Scientist: The target is a 2Fe-2S ferredoxin-type domain-containing protein from Planctomycetota bacterium: MSKITVISATETKVAEGNGSLLEVCYDHDLPIPFGCQSGKCGICTVKVVDGKLAETSRSEAAILEAFDCGEGVRLACQAHVAGDVVLEPING

The starting nanobody, numbered sequentially along its chain, is: QVQLQESGGGLVQAGGSLRLSCAASGSTSSIPFMGWYRQAPGKEREQVAGINSRGGTIYADSVKGRFTISRDNDTVYLQMNSLKPEDTAVYYCAALIKSPYRPYEFKKYWGQGTQVTVSS

A model of the two together, with the target as the first chain:
């Protein structure tokens, strides 16, 4: 189990979880916005403030590049937990 | 209420071009994502192209180099060149807009669709 901290515009919320970040966010009501949940809209972009998520797949990396996302940005709906992490949603 | 209105569909010969447009009205905030989708008879609706509020674009592999998505505020366009019979479908625009009723949720709004038919 890893400690996931989400710093949104209105609150900071902490949960413990592993596996799919999308599932952890729904299970713990973490304040990250989601849209398509299939990696094709960019609504769920988060900045990794501290720690890291599991390695970015080739498909996720291509979408992040196409949308001109900055360094340290991930698609929360495609990411997996890989240790303690601090996240900041970009759209929320 | 948010409404999306497509225009520009029609019948065209293979190799020809069409330009679709879709105006979103009724939104009080910027729209972070707009896209074009299509559905051929007996097939699932598929994303053709998408564009974010910063001008970043994505395309389905089947249309890369032939189709161009562009955007002016809340109006999205799809320039379709070198059209093929396989491009025949109903084309829909969509916008993802923040839900007023649920935190951290975006709702997808759809247009009514416009028919594109490419004859050989």
């Amino acid at each position: 189990m890893s400690k996931i901290t989400v710093i949104s515009a209105t609150e900071t919320k902490v949960a413990e979880g592993n596996g799919s970040l999308l599932e952890v966010c729904y299970d713990h009501d973490l304040p990250i916005p989601f849209g398509c949940q299939s990696g094709k809209c960019g609504i769920c972009t988060v900045k990794v403030v501290d720690g890291k998520l599991a390695e970015t797949s080739r498909s996720e990396a291509a979408i992040l590049e196409a949308f001109d996302c900055g360094e340290g940005v991930r698609l929360a709906c495609q990411a997996h937990v890989a240790g303690d992490v601090v996240l900041e949603p970009i759209n929320g | 209420q948010v409404q999306l209105q497509e225009s520009g569909g029609g019948l065209v010969q293979a190799g020809g071009s069409l330009r679709l447009s879709c105006a979103a009205s009724g939104s009080t905030s910027s729209i972070p994502f707009m896209g074009w989708y299509r559905q051929a008879p007996g097939k699932e609706r598929e994303q053709v192209a998408g564009i974010n509020s910063r001008g970043g674009t994505i395309y389905a592999d089947s249309v890369k180099g032939r189709f161009t998505i562009s955007r002016d505020n809340d109006t999205v366009y799809l320039q379709m060149n070198s059209l093929k019979p396989e491009d025949t479908a109903v084309y829909y625009c969509a916008a993802l807009i923040k839900s007023p009723y649920r935190p951290y949720e975006f709702k997808k709004y759809w247009g009514q669709g416009t028919q594109v038919t490419v004859s050989s």

Colleague: Every structure and outcome here is a computed prediction, unconfirmed by experiment.

Scientist: What does L96F do in the binder's CDR3?

Colleague: It is predicted to be beneficial. Leu96 rests against the target's Cys41 and Ile43, and phenylalanine keeps those partners while reaching Gly35 and Cys36. The binder's Phe33 also picks up target Ile43. The broad ring probably covers this cysteine-bearing loop more fully than leucine can. This mutant becomes the incumbent, the design on which further edits are made.

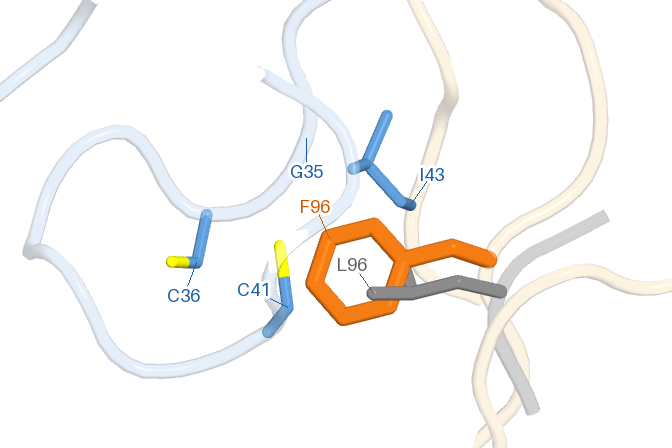
L96F beside target Gly35, Cys36, Cys41 and Ile43, with the old side chain gray, the new one orange and target residues blue. Throughout, dashed lines are the polar contacts of just the one model drawn; the text follows the consensus of the predictions, so the two can differ.

Scientist: And F106L, in the same loop?

Colleague: That is predicted to be strongly deleterious. Phe106 lies against target Pro33 and Ile43, and its backbone hydrogen-bonds to that of target Phe34. With leucine, the binder has no reliable placement. Leucine is still hydrophobic, so the site may need the size and flat face of the ring. Phe106 stays.

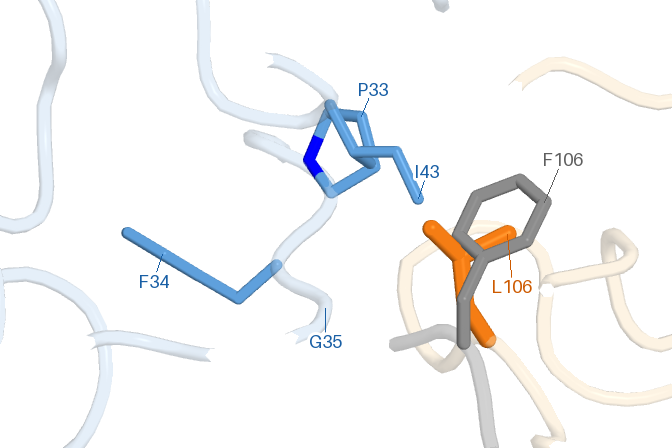
F106L with target Pro33, Phe34, Gly35 and Ile43.

Scientist: How does G56N fare in CDR2?

Colleague: It is predicted to be neutral. Gly56 only grazes Ala66 and Phe67 on a target helix, while asparagine settles against Phe67. There seems to be room for this side chain, but the added contact brings no clear advantage, and the incumbent keeps glycine.

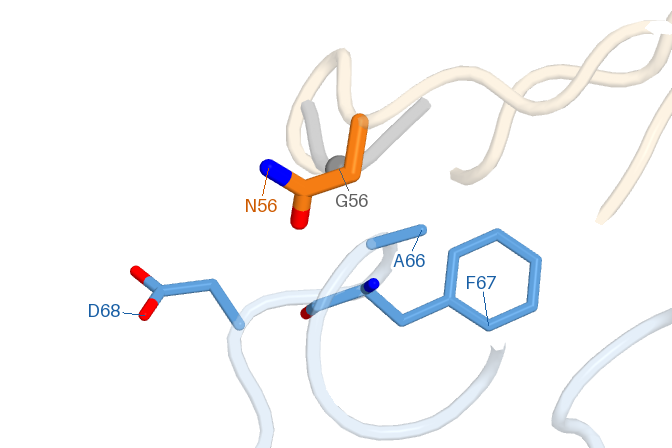
G56N near target Ala66, Phe67 and Asp68.

Scientist: What about proline there, G56P?

Colleague: This mutant is predicted to be strongly deleterious and is set aside. Proline also meets target Phe67, but the binder's Asn52 loses that residue and its Ile58 loses target Lys40, although binder Tyr104 gains target Leu30. Since asparagine is tolerated, proline's restricted backbone may be upsetting how CDR2 sits.

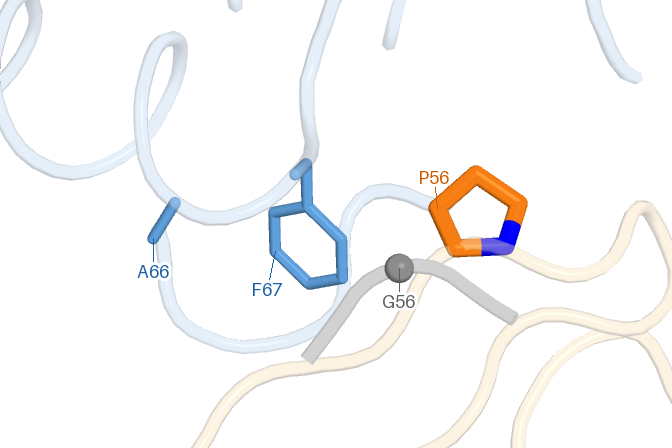
G56P beside target Ala66 and Phe67.

Scientist: Suppose N52F in CDR2 comes together with F106Y in CDR3.

Colleague: The pair is predicted to be strongly deleterious, so neither is kept. In the incumbent, Asn52 touches target Phe67, and Phe106 sits against target Pro33 and Ile43. The mutant cannot be placed with confidence. One edit adds a bulky ring and the other a hydroxyl, and this result alone cannot separate their effects.

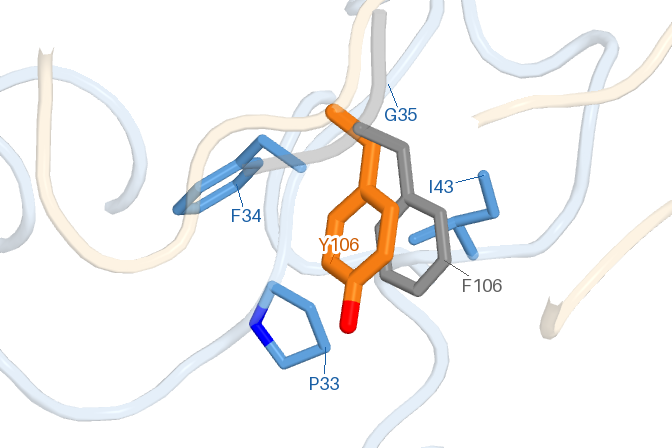
F106Y with target Pro33, Phe34, Gly35 and Ile43.

Scientist: What happens with T57M in CDR2 and Y104F in CDR3?

Colleague: Together they are predicted to be neutral. Thr57 hardly reaches the target helix, whereas Met57 makes a backbone-to-backbone hydrogen bond with its Ala66. Phe104 keeps tyrosine's packing against target Pro31 and Pro33 but lacks its hydrogen bonds to Glu11 and the Phe34 backbone. Binder Phe33 also loses target Ile43. Gains and losses may cancel, or each may matter little. The incumbent stands.

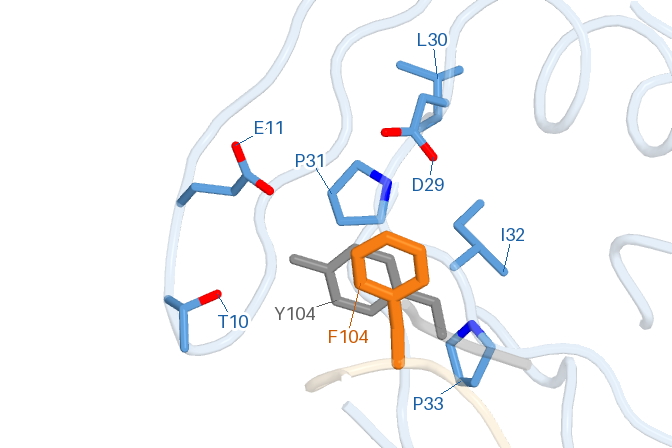
Y104F among target residues including Glu11, Pro31 and Pro33.

Scientist: And P32R, in CDR1?

Colleague: It is predicted to be strongly deleterious. The binder's Pro32 leans on target Ile43, while arginine merely brushes target Asn91. Neighbouring binder Phe33 loses Ile43 too. A long, charged side chain probably fits poorly beside this hydrophobic residue, and the edit is dropped.

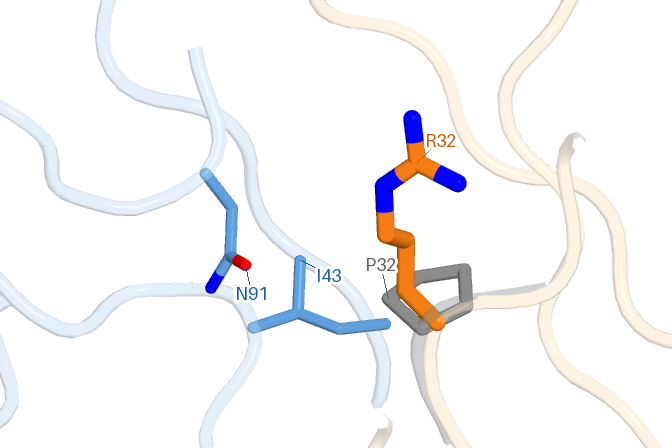
P32R with target Ile43 and Asn91.

Scientist: What does E105T do in CDR3?

Colleague: This edit is predicted to be beneficial and joins L96F in the incumbent. Glu105 has only a glancing contact with target Phe34, threonine has no consistent partner on the target, and binder Phe33 loses target Ile43. The contacts therefore don't explain the gain. Removing a negative charge or adding a beta-branched residue might help the loop present its neighbouring rings, but that is conjecture.

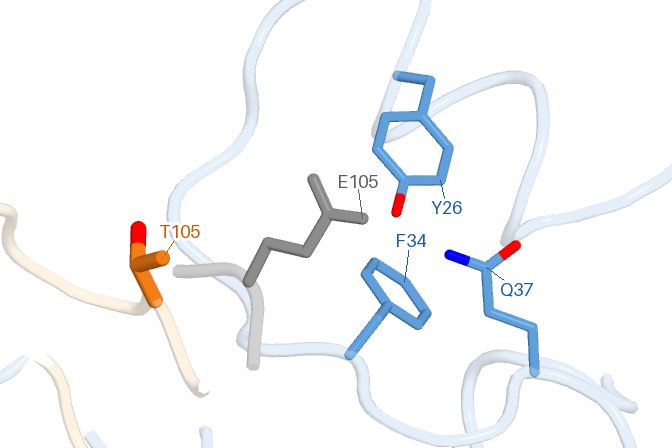
E105T near target Tyr26, Phe34 and Gln37.

Scientist: How about F33L in CDR1 with G56S in CDR2?

Colleague: That mutant is predicted to be strongly deleterious. The binder's Phe33 spans target Lys40, Cys41 and Phe67, but leucine retains only Phe67. Ser56 now touches target Ala62 and hydrogen-bonds to Glu65, with the binder sitting in a different pose. Losing a ring that bridges the target's loop and helix is a plausible cause, though serine could contribute. Neither edit is carried forward.

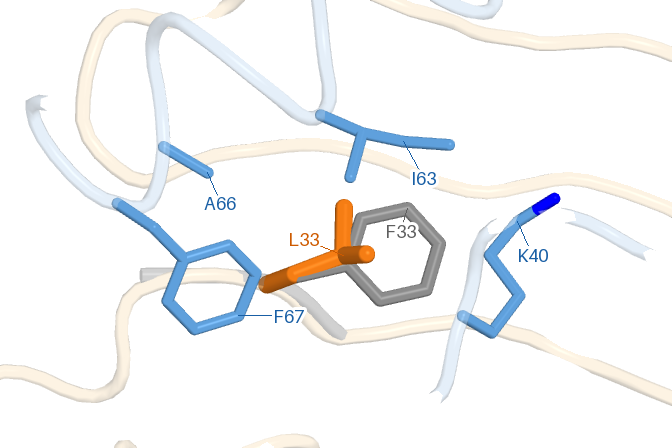
F33L with target Lys40, Ile63, Ala66 and Phe67, the old binder laid onto the new pose.

Scientist: And R54G with G56D, both in CDR2?

Colleague: They are predicted to be strongly deleterious as a pair, leaving the incumbent unchanged. Arg54 hydrogen-bonds to the backbone of target Asp68, and Gly56 skims the helix. The mutant has no dependable pose. Removing a positive charge and adding a negative one near Asp68 could be unfavorable, but neither edit can be singled out.

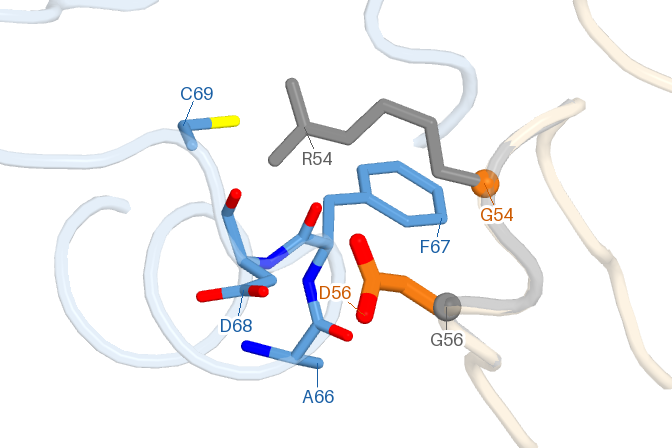
R54G and G56D laid onto the earlier design's pose, with target Ala66, Phe67, Asp68 and Cys69.

Scientist: What does F106Y do by itself?

Colleague: Alone it is predicted to be neutral, so the incumbent keeps phenylalanine. Tyrosine preserves the packing against target Pro33, Ile43 and Asn91 and adds a hydrogen bond to the Asn91 backbone. The shared six-membered ring seems to be what counts. This also casts suspicion on N52F in the earlier pair, although that mutant lacks E105T.

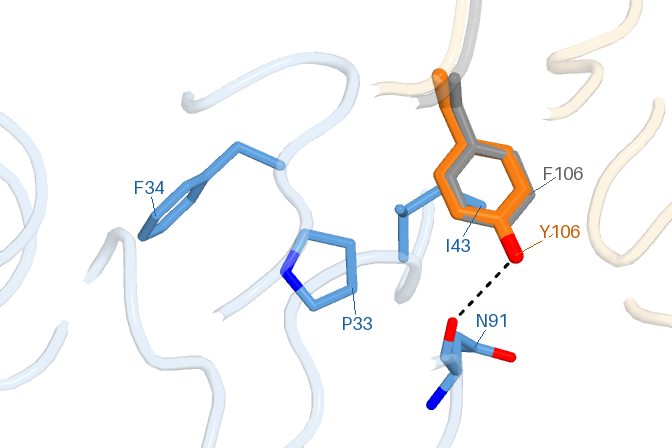
F106Y beside target Pro33, Phe34, Ile43 and Asn91.

Scientist: What about G56A with F106V?

Colleague: The combination is predicted to be strongly deleterious and is discarded. Gly56 has little contact to lose, whereas Phe106 covers target Pro33, Ile43 and Asn91. No trustworthy arrangement emerges for the mutant. Valine's short, branched side chain is the likelier problem, given the leucine result, but alanine's effect is not isolated.

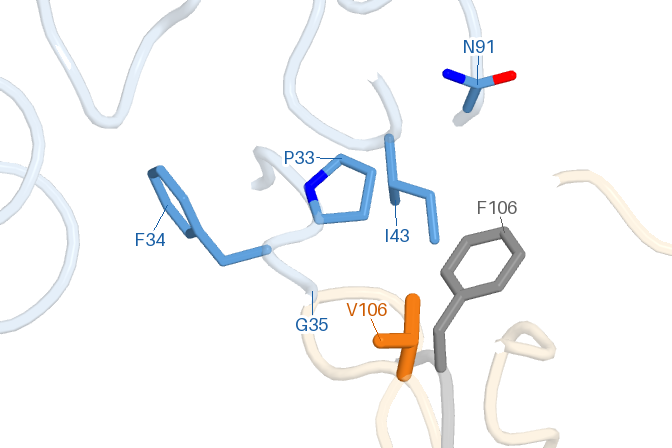
F106V with target Pro33, Phe34, Gly35, Ile43 and Asn91.

Scientist: How do F33W in CDR1 and T57H in CDR2 fare?

Colleague: They are predicted to be deleterious together. Trp33 keeps target Cys41 and hydrogen-bonds to the Lys40 backbone, but gives up phenylalanine's packing against Lys40 and Phe67. The binder's framework Gln47 loses its own hydrogen bond to that backbone. His57, like threonine, scarcely meets the target helix. The larger indole may fit this space less well, though histidine could play a part. Both edits are dropped.

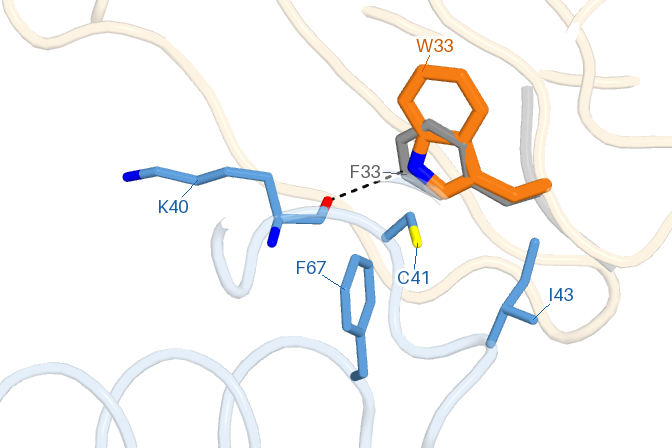
F33W among target Lys40, Cys41, Ile43 and Phe67.

Scientist: Suppose P32G in CDR1 accompanies F106Y.

Colleague: This mutant is predicted to be beneficial, and both edits enter the incumbent. Glycine gives up most of proline's contact with target Ile43, while Tyr106 keeps Pro33, Ile43 and Asn91. Elsewhere, binder Lys98 reaches target Gly92, and binder Tyr104 gains target Pro89 and a hydrogen bond to the Ala9 backbone. Binder Asn52 loses its hydrogen bond to the backbone of target Phe67.

Because F106Y alone is neutral, the gain appears to need P32G, by itself or in concert with tyrosine. A smaller, more flexible residue in CDR1 may let CDR3 settle more fully against the target.

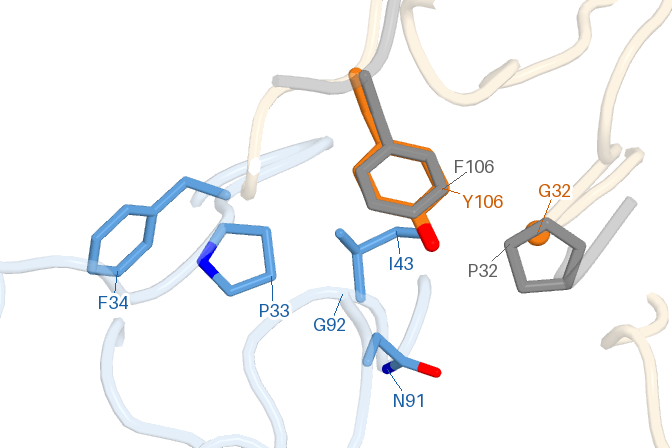
P32G and F106Y with target Pro33, Phe34, Ile43, Asn91 and Gly92.

Scientist: What comes of F96Y and Y104K, both in CDR3?

Colleague: The pair is predicted to be strongly deleterious. Tyr96 holds on to target Gly35, Cys36 and Ile43 but loses Cys41. Tyr104 lies across target Ser8, Pro31, Pro33, Pro89, Asn91 and Gly92 and bonds to the Ala9 backbone, whereas lysine keeps only Pro31. Binder Lys98 also loses target Gly92. A thin, charged chain probably replaces a ring poorly on this proline-rich surface, though the new hydroxyl at 96 may cost something too. The incumbent stays.

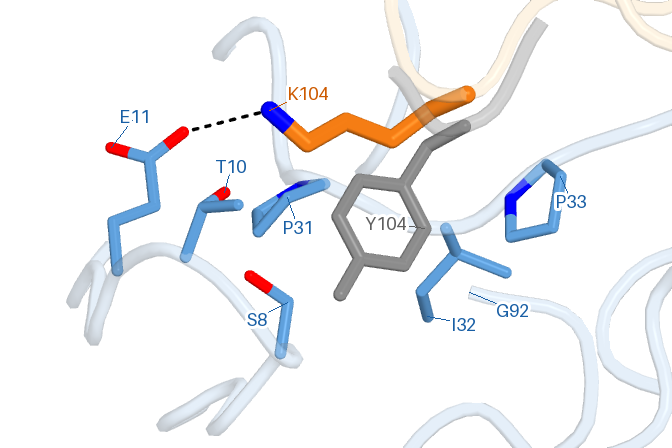
Y104K among target residues including Ser8, Pro31, Pro33 and Gly92.

Scientist: And I58F in CDR2 with Y106H?

Colleague: These are predicted to be strongly deleterious together and are not kept. Ile58 nestles against target Lys40 and Phe67, and Tyr106 against target Pro33, Ile43 and Asn91. The mutant's placement is too uncertain to describe. Phenylalanine might crowd the first site, or histidine's smaller, more polar ring might serve the second poorly.

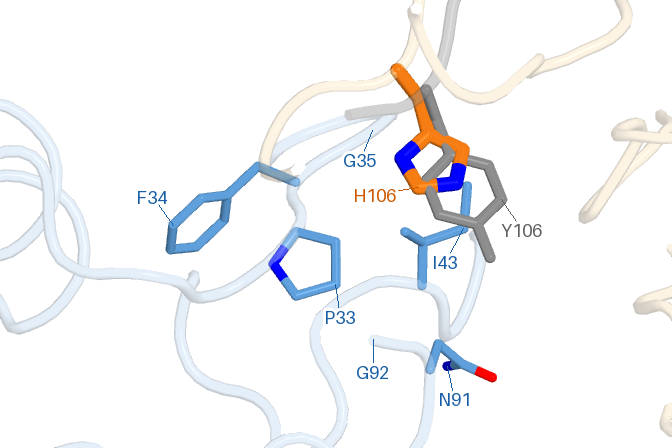
Y106H near target residues including Pro33, Ile43 and Asn91.

Scientist: What does Y106N do alone?

Colleague: It is predicted to be strongly deleterious. With asparagine replacing the ring that covers target Pro33 and Ile43, the binder finds no convincing pose. A short, polar amide probably cannot cover that nonpolar patch, which agrees with the apparent need for a large ring here. Tyr106 remains.

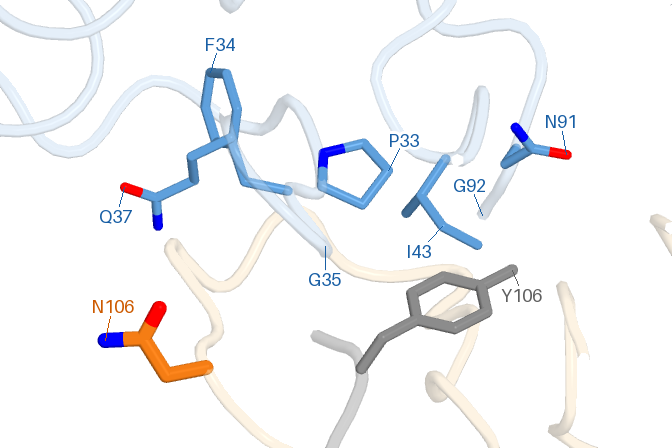
Y106N laid onto the earlier design's pose, with target residues including Pro33, Ile43 and Asn91.

Scientist: How about G32A in CDR1?

Colleague: That edit is predicted to be deleterious, so glycine stays. Alanine makes firmer contact with target Ile43 than glycine does, yet binder Phe96 loses target Cys41. Even a methyl group here may keep CDR3 from seating as well, so a contact gained at one position can come at a cost elsewhere.

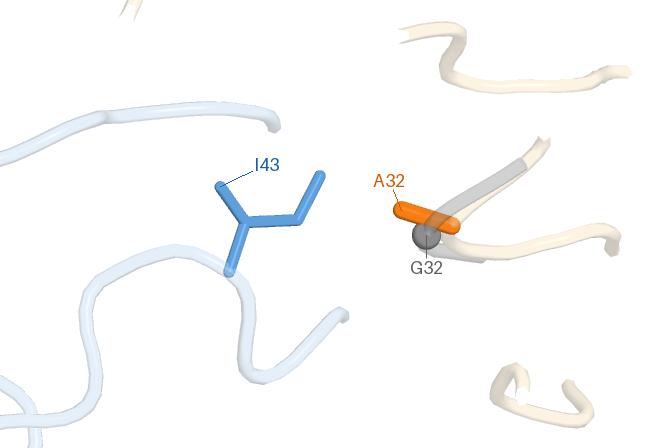
G32A beside target Ile43.

Scientist: And G56S with Y106E?

Colleague: This mutant is predicted to be strongly deleterious, and neither edit is adopted. Gly56 lies at the fringe of the target helix, while Tyr106 rests on target Pro33, Ile43 and Asn91. The new complex is too uncertain for its contacts to be read. A carboxylate would probably suit that largely nonpolar patch poorly, although serine's share is unknown.

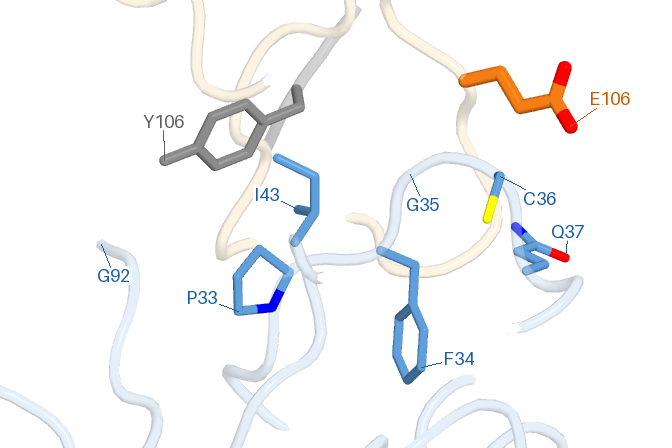
Y106E laid onto the earlier design's pose, with target residues including Pro33, Phe34 and Ile43.

Scientist: Which design is best overall?

Colleague: The incumbent carrying P32G, L96F, E105T and F106Y. Relative to the start, that set is predicted to be strongly beneficial, and the interface is modelled with confidence. Its sequence is: QVQLQESGGGLVQAGGSLRLSCAASGSTSSIGFMGWYRQAPGKEREQVAGINSRGGTIYADSVKGRFTISRDNDTVYLQMNSLKPEDTAVYYCAAFIKSPYRPYTYKKYWGQGTQVTVSS

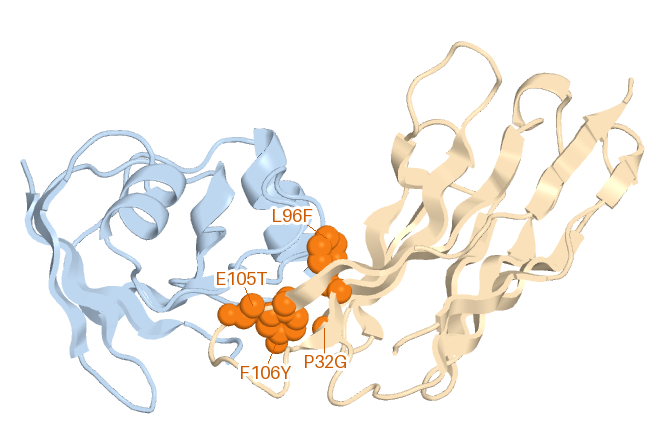
The whole final complex, with the target pale blue, the binder pale orange and side chains that differ from the start as orange spheres.

Scientist: So what does this target want from a binder?

Colleague: The predictions favor aromatic rings spread over the target's loops. Binder position 96 suits phenylalanine, against target Gly35, Cys36, Cys41 and Ile43. Position 106 needs phenylalanine or tyrosine over target Pro33 and Ile43. Tyr104 covers the target's proline-rich patch, where phenylalanine also appears tolerated in an earlier paired mutant. Binder Phe33 bridges target Cys41, Ile43 and Phe67.

Around those rings, binder Asn52 and Ile58 meet target Phe67, Gln47 bonds to the backbone of target Lys40, and Arg102 forms a salt bridge with target Asp29, though no mutant isolates their contributions. The predictions also favor glycine at binder position 32 and threonine over glutamate at 105, although neither makes much contact.

They disfavor leucine or asparagine at 106, arginine or alanine at 32, and proline at 56. With less certainty, since the evidence comes from paired edits, they also argue against valine, histidine or glutamate at 106, lysine at 104, phenylalanine at 52, and leucine or tryptophan at 33.